# Redesigning a minibinder for NADH-quinone oxidoreductase subunit C from Geobacteraceae

Target sequence: MAYNTIQTELQGLFERSWDSFRMLVLELPAENLLPLVTRLKNDLGFNLFLDVTAVDYPAREPRFDVVYHFYSVSHNKRVRLKVPVSEAEPTVPTLTGLYGSANFMEREVHEMYGIKFAGNPDLRPILLYEGFVGHPLRKDYPIDQEQPLVDYRK

Starting binder: SLFDKVTNLQIKLAMFFQDNYDKLSFLEKSIILKILKIANQYEEIKAAEIDPDDEEEGEAYKKMYKLYKKLLKKLIKLAIYFYFFKN

The predicted pose of the binder on its target:
Amino acid sequence: MAYNTIQTELQGLFERSWDSFRMLVLELPAENLLPLVTRLKNDLGFNLFLDVTAVDYPAREPRFDVVYHFYSVSHNKRVRLKVPVSEAEPTVPTLTGLYGSANFMEREVHEMYGIKFAGNPDLRPILLYEGFVGHPLRKDYPIDQEQPLVDYRK
Amino acid sequence: SLFDKVTNLQIKLAMFFQDNYDKLSFLEKSIILKILKIANQYEEIKAAEIDPDDEEEGEAYKKMYKLYKKLLKKLIKLAIYFYFFKN
């Protein structure tokens, strides 16, 4: 499957596209994420959800990119999605309805960056202890914070 | 090639995680997620920092090699776990 086929089939759902070192990148608004990924999975054969993460640009508005990687086994193709979201409303829709494994992956990003995944039922900590305050992978997280990353009380 | 080894491991592990998600324990999911994050870190350095003409040197190659060793160590532990305790 050529990249121009993917771009043509998803026309109208992304704002920018480019090739980054042999990988198609699509930049899209959050409201188009679920429609676009639904088409990727169901119509374009991207059956594998590889990863979700966030990139923090403290001086930029919108502050965060939520970054997704999907893979098509049948086409041997990887695609990256970049979803810019503001600090004031750092929200994307959950992908748990399309990929069950998204539950766990989204929880990690929420915990570390404070990105909200609307509709994920289990946004509880995976790595940090309950009651932990803040999001330790944000670049403005205080290095000298007295809050430990590990709960010593247990 | 060396550039494709981590990519292939990431794909296989992600497929296993996705296909078996409901059968995996919380601990198993956590371990697999950590390994997938290491693989993604490797892939990000490869995509952003690697110079195809300088395969043998550079800080990016050192970072990738360290991540590759860490990934292999965790994958071996995971394989041993599933061989002895899950099968």

Every structure and binding outcome here was computed, and nothing was measured.

## Helices 1 and 2

Step 1 mutated the starting binder, the first baseline: threonine 7 to valine, phenylalanine 17 to glutamine, lysine 29 to tyrosine and glutamate 44 to histidine. Phe17 had rested on target Ser101 and Met105, Lys29 on Phe104, and Glu44 had bonded to His69 and Arg80. With these mutations included, the binder was predicted to fall far below the baseline. The pose shifted, Gln17 only grazed its partners and His44 had none. Losing nonpolar packing and a salt bridge together probably hurt.

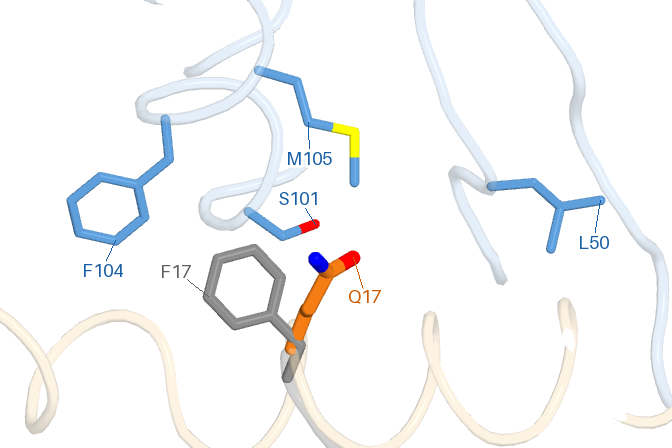
Phenylalanine 17 to glutamine near target Leu50, Ser101, Phe104 and Met105, with the old side chain gray, the new orange and the target blue. The close-ups each come from a single predicted structure, whose polar contacts are dashed; the discussion ignores those that don't recur across predictions.

Step 2 changed glutamate 43 to arginine, aspartate 51 to glutamate, methionine 64 to lysine and lysine 74 to isoleucine. Only Glu43 had reached the target, brushing Arg78. The set strengthened the modelled interaction and became the baseline. Arg43 lay against Arg78 despite their like charges, while binder Ala47 and Ile50 settled onto target Phe21. That added packing may have helped.

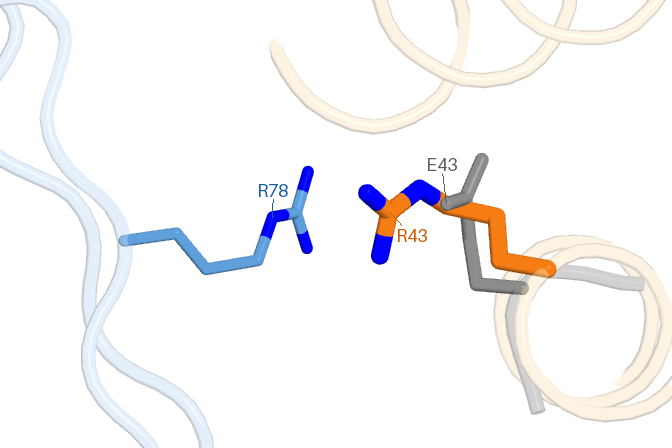
Glutamate 43 to arginine beside target Arg78.

Step 3 changed glutamine 18 to methionine, tyrosine 21 to arginine, leucine 36 to valine and lysine 37 to arginine. Gln18 had hydrogen-bonded to the target backbone at Asn47 and Phe49, Tyr21 had covered Gly100, Ser101 and Phe104, and Lys37 had bonded to Val52 and Glu108. Predicted binding was far lower. The binder took a different pose without those contacts, perhaps because several polar anchors went at once.

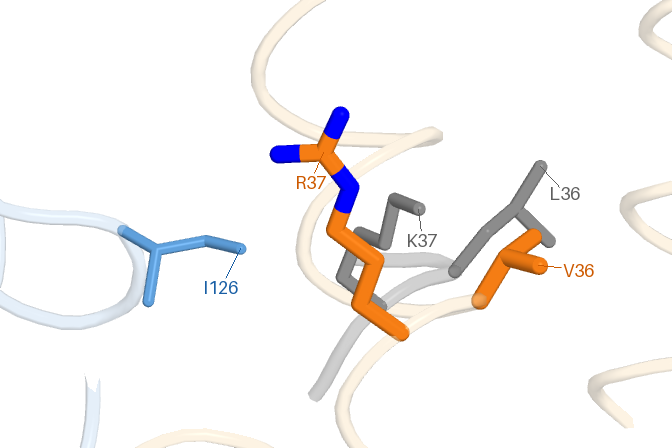
Lysine 37 to arginine and leucine 36 to valine with target Ile126, the old binder superimposed.

Step 4 changed threonine 7 to serine, lysine 34 to valine, asparagine 40 to serine and alanine 60 to aspartate. Asn40 had hydrogen-bonded to target Asp51; the others had little or no contact. Predicted affinity was gained, making this the baseline. In a shifted pose, Ser40 kept the bond, Val34 met target Leu127 and binder Tyr21 reached Asn103. The overall fit may have improved, though no mutation could be credited alone.

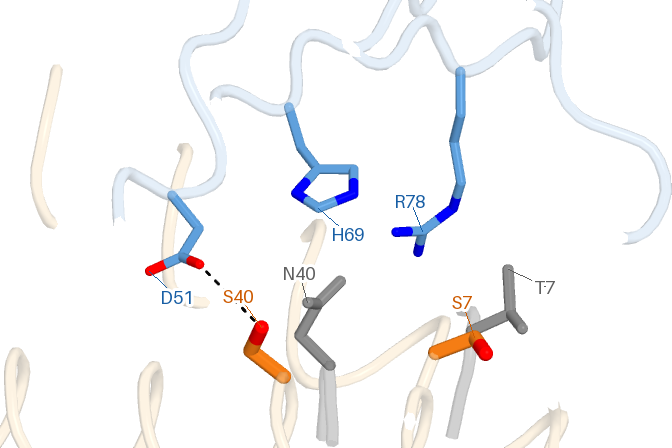
Asparagine 40 to serine and threonine 7 to serine with target Asp51, His69 and Arg78.

Step 5 changed serine 7 to threonine, glutamine 10 to glycine and methionine 15 to glutamine. Gln10 had hydrogen-bonded to target Arg78, and Met15 had leaned on Leu48. This variant was expected to track the baseline closely and was not kept. Gln15 still covered Leu48, while Gly10 gave up a bond that seemed dispensable.

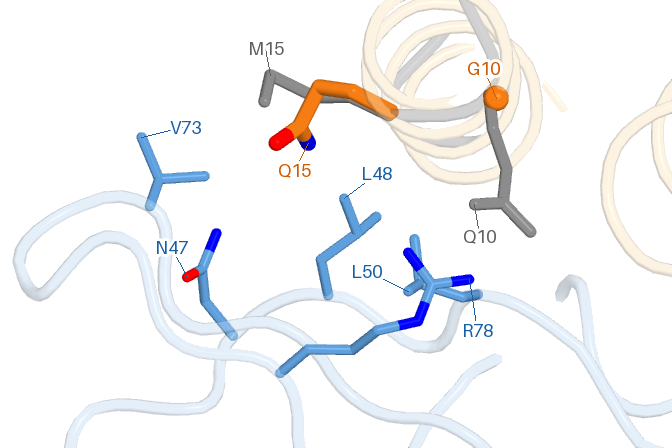
Methionine 15 to glutamine and glutamine 10 to glycine near target Leu48, Leu50 and Arg78.

Step 6 changed phenylalanine 3 to leucine, alanine 14 to glycine, leucine 36 to isoleucine and lysine 77 to glutamate. Phe3 had touched target Phe21, and Ala14 had sat against Leu48 and Leu50. The mutations left the modelled interaction much as it was, and the baseline stood. Leu3 preserved the greasy contact, and the methyl group lost at position 14 apparently mattered little.

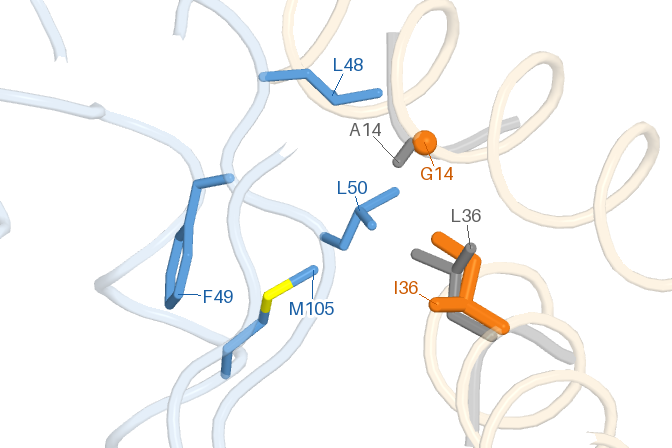
Alanine 14 to glycine and leucine 36 to isoleucine near target Leu48, Leu50 and Met105.

## Helix 3 and contacts across the bundle

Step 7 changed valine 34 to tyrosine, arginine 43 to glutamine, glutamate 51 to phenylalanine and lysine 64 to tryptophan. In the current baseline, Lys64 hydrogen-bonded to target Tyr113 and the Ala54 backbone and lay against Leu137, while Glu51 bonded to the Phe21 backbone. Computed binding was much lower. The pose moved, and neither Phe51 nor Trp64 held a contact, although Gln43 bonded to Arg78. A bulky indole probably could not stand in for lysine's slender chain and amine.

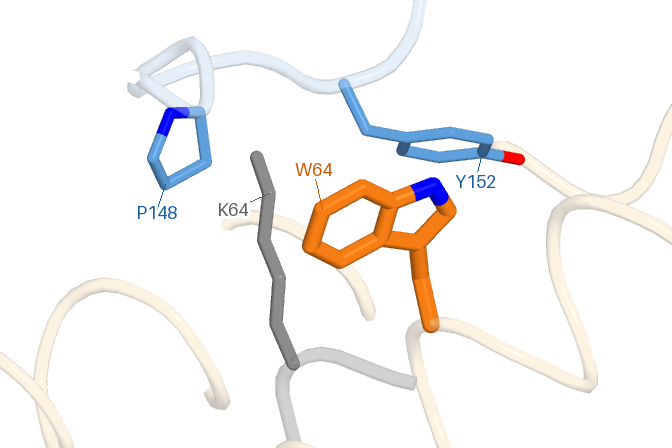
Lysine 64 to tryptophan with target Pro148 and Tyr152, the old binder superimposed.

Step 8 changed tyrosine 21 to alanine, glutamate 51 to aspartate and glutamate 56 to glutamine. Tyr21 had spanned target Gly100, Ser101, Asn103 and Phe104, and Glu51 had held Phe21. Predicted affinity was neither gained nor lost, so the baseline stayed. Ala21 merely grazed Gly100 and Asp51 let go. Binder Phe17 now reached Phe104, possibly making up for the missing ring.

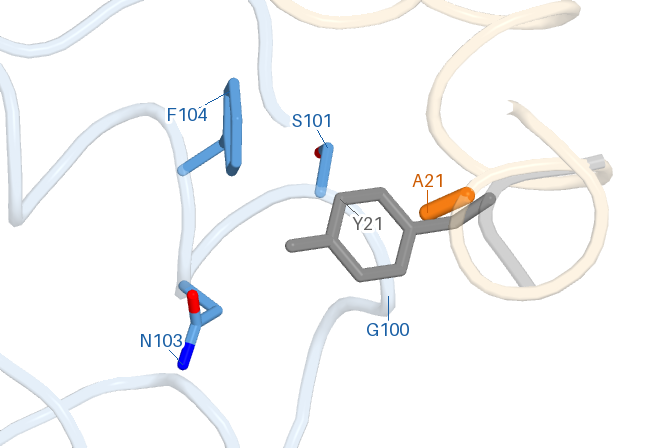
Tyrosine 21 to alanine beside target Gly100, Ser101, Asn103 and Phe104.

Step 9 changed lysine 5 to isoleucine, serine 7 to aspartate, serine 40 to asparagine and lysine 64 to methionine. Ser7 had skimmed target Arg78, Ser40 had bonded to Asp51, and Lys64 to Ala54 and Tyr113. The resulting binder was predicted to underperform the baseline badly. Asp7 gained a salt bridge to Arg78 and Asn40 kept its bond, but Met64 lost touch, and nearby binder Leu67 and Tyr68 shed contacts. Methionine has similar reach but no amine, suggesting that lysine's hydrogen bonds secured helix 3.

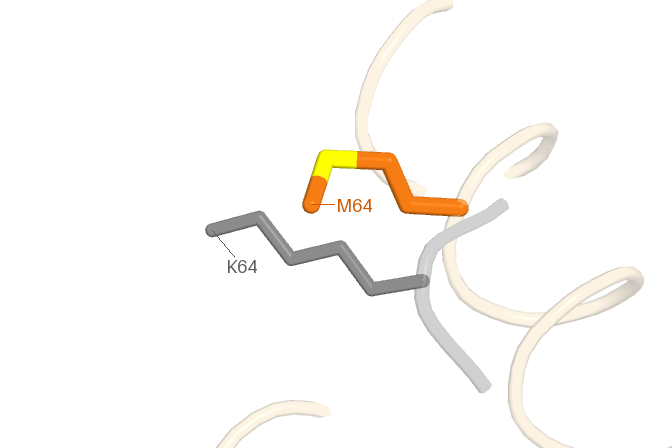
Lysine 64 to methionine, the old binder superimposed, with no target residue close enough to draw.

Step 10 changed glutamine 10 to glycine, isoleucine 50 to glutamate, glutamate 51 to aspartate and leucine 67 to phenylalanine. Gln10 had bonded to target Arg78, Ile50 and Glu51 had touched Phe21, and Leu67 had nestled among Met112, Leu137 and Leu149. The modelled interaction barely changed, and the baseline remained. Glu50 still met Phe21, and Phe67 added Pro136, so that nonpolar patch seemed to accept either side chain.

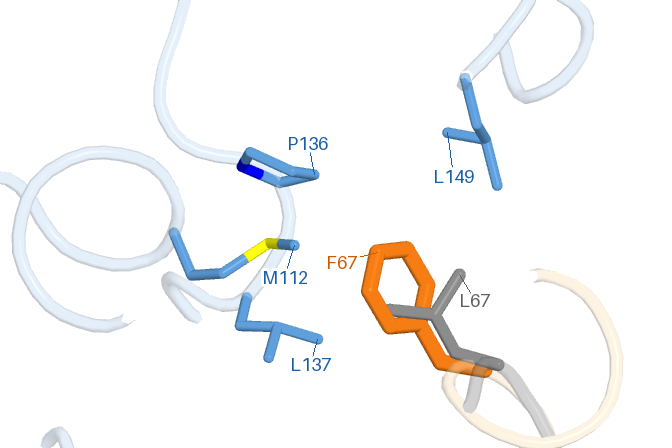
Leucine 67 to phenylalanine among target Met112, Pro136, Leu137 and Leu149.

## Around target Leu48, Thr53 and Glu108

Step 11 changed glutamine 18 to lysine, lysine 37 to arginine and arginine 43 to tyrosine. Gln18 had bonded to the target's Asn47 and Phe49 backbone, Lys37 to Val52 and Glu108, and Arg43 had lain on Arg78. Predicted binding was lower. Arg37 kept its bonds and added a salt bridge to target Asp51, and Tyr43 covered Met23 and Arg78. Lys18, however, only rested on Leu48, making its lost backbone bonds the likelier cause.

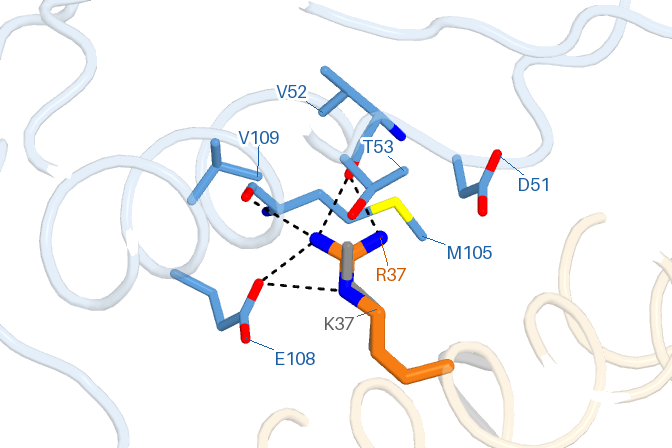
Lysine 37 to arginine near target Asp51, Val52 and Glu108.

Step 12 changed glutamine 18 to asparagine, tyrosine 21 to serine and lysine 64 to valine. Gln18 had gripped target Asn47 and Phe49, Tyr21 the stretch from Gly100 to Phe104, and Lys64 Ala54 and Tyr113. Much predicted affinity was lost. The shorter Asn18 bonded to Ser101 instead, while Ser21 and Val64 had no lasting partner. Since alanine had been tolerated at 21, positions 18 and 64 were the stronger suspects.

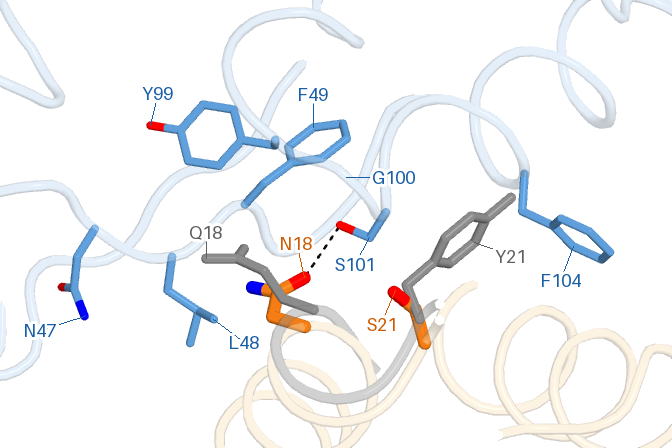
Glutamine 18 to asparagine and tyrosine 21 to serine near target Asn47, Phe49, Ser101 and Phe104.

Step 13 changed tyrosine 21 to asparagine, lysine 37 to histidine, glutamate 44 to asparagine and isoleucine 74 to valine. Tyr21 had covered target Phe104 and its neighbours, Lys37 and Glu44 had formed salt bridges with Glu108 and Arg80, and Ile74 had touched Val150 and Tyr152. The variant was expected to match the baseline roughly and was set aside. Asn21 bonded to the Gly100 backbone and Val74 lost contact. His37 and Asn44 hydrogen-bonded to the former salt-bridge partners, which apparently sufficed.

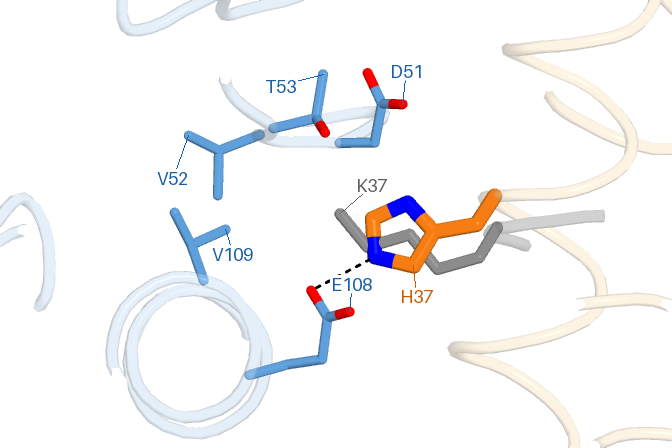
Lysine 37 to histidine near target Asp51, Val52 and Glu108.

Step 14 changed lysine 5 to isoleucine, alanine 39 to leucine and glutamine 41 to tyrosine, none of which had steadily touched the target. The trio strengthened the predicted interaction and became the baseline. Tyr41 both covered and hydrogen-bonded to target Thr53, while Ile5 and Leu39 stayed out of contact. The tyrosine was the plausible contributor, though it was never tried alone.

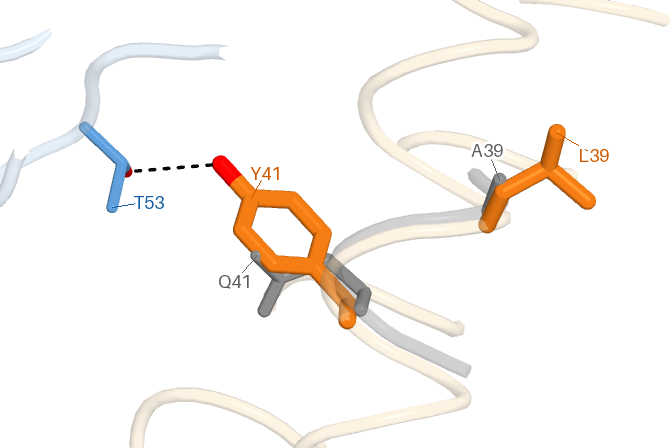
Glutamine 41 to tyrosine and alanine 39 to leucine with target Thr53.

Step 15 changed glutamine 18 to glutamate, leucine 36 to phenylalanine, glutamate 44 to lysine and tyrosine 68 to arginine. Gln18 had held the target's Asn47 and Phe49 backbone, Glu44 had paired with Arg80, and Tyr68 had touched Glu108 and Leu137. Computed binding was far lower. Phe36 reached Leu50 and Met105, and Arg68 paired with Glu108, but Glu18 turned to Gly100 and Ser101, and Lys44 faced positively charged Arg80. Repulsion and the loss of glutamine's hydrogen-bond donor probably outweighed the additions.

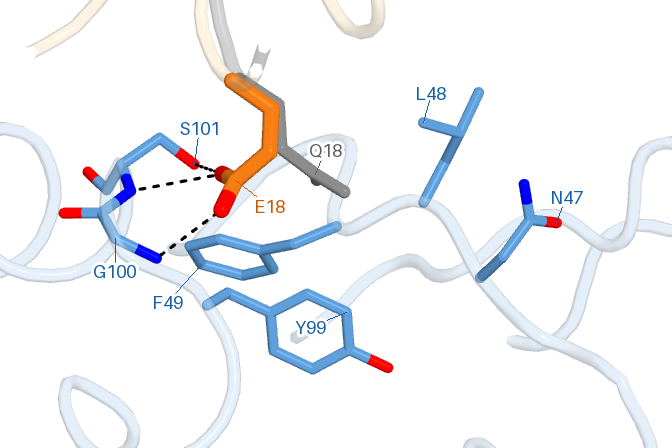
Glutamine 18 to glutamate near target Asn47, Phe49, Gly100 and Ser101.

## What the target wants

The best design came from step 14 and carried the mutations of steps 2, 4 and 14. It was predicted to bind far better than the start, with a confidently modelled interface.

Final binder: SLFDIVSNLQIKLAMFFQDNYDKLSFLEKSIILVILKILSYYREIKAAEIEPDDEEEGEDYKKKYKLYKKLLKILIKLAIYFYFFKN

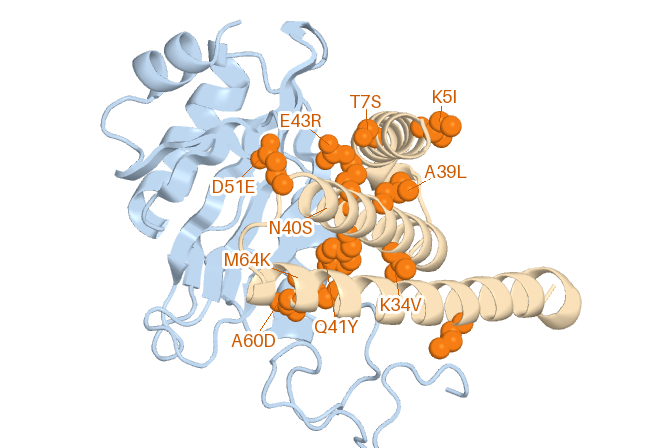
The final complex, with the target pale blue, the binder pale orange and side chains that differ from the start as orange spheres.

The predictions most consistently favored binder Gln18, whose amide reached the target's Asn47 and Phe49 backbone, and Lys64, whose amine bonded to Thr53, Ala54 and Tyr113. Every variant replacing either fared worse, although other mutations always came along.

They also favored a hydrogen-bond donor at binder position 37 for target Glu108, a small polar residue at 40 for Asp51, tyrosine at 41 for Thr53, and glutamate or asparagine at 44 for Arg80. Nonpolar packing came from binder Phe17 on Met105, Val34 on Leu127, and leucine or phenylalanine at 67 on Leu137 and Leu149. Binder positions 10, 14, 15, 21 and 51 tolerated some smaller or more polar replacements.

The models argued against stripping the amine from position 64, altering the length or charge of Gln18, or placing lysine opposite Arg80. New salt bridges elsewhere did not rescue designs that had lost those anchors.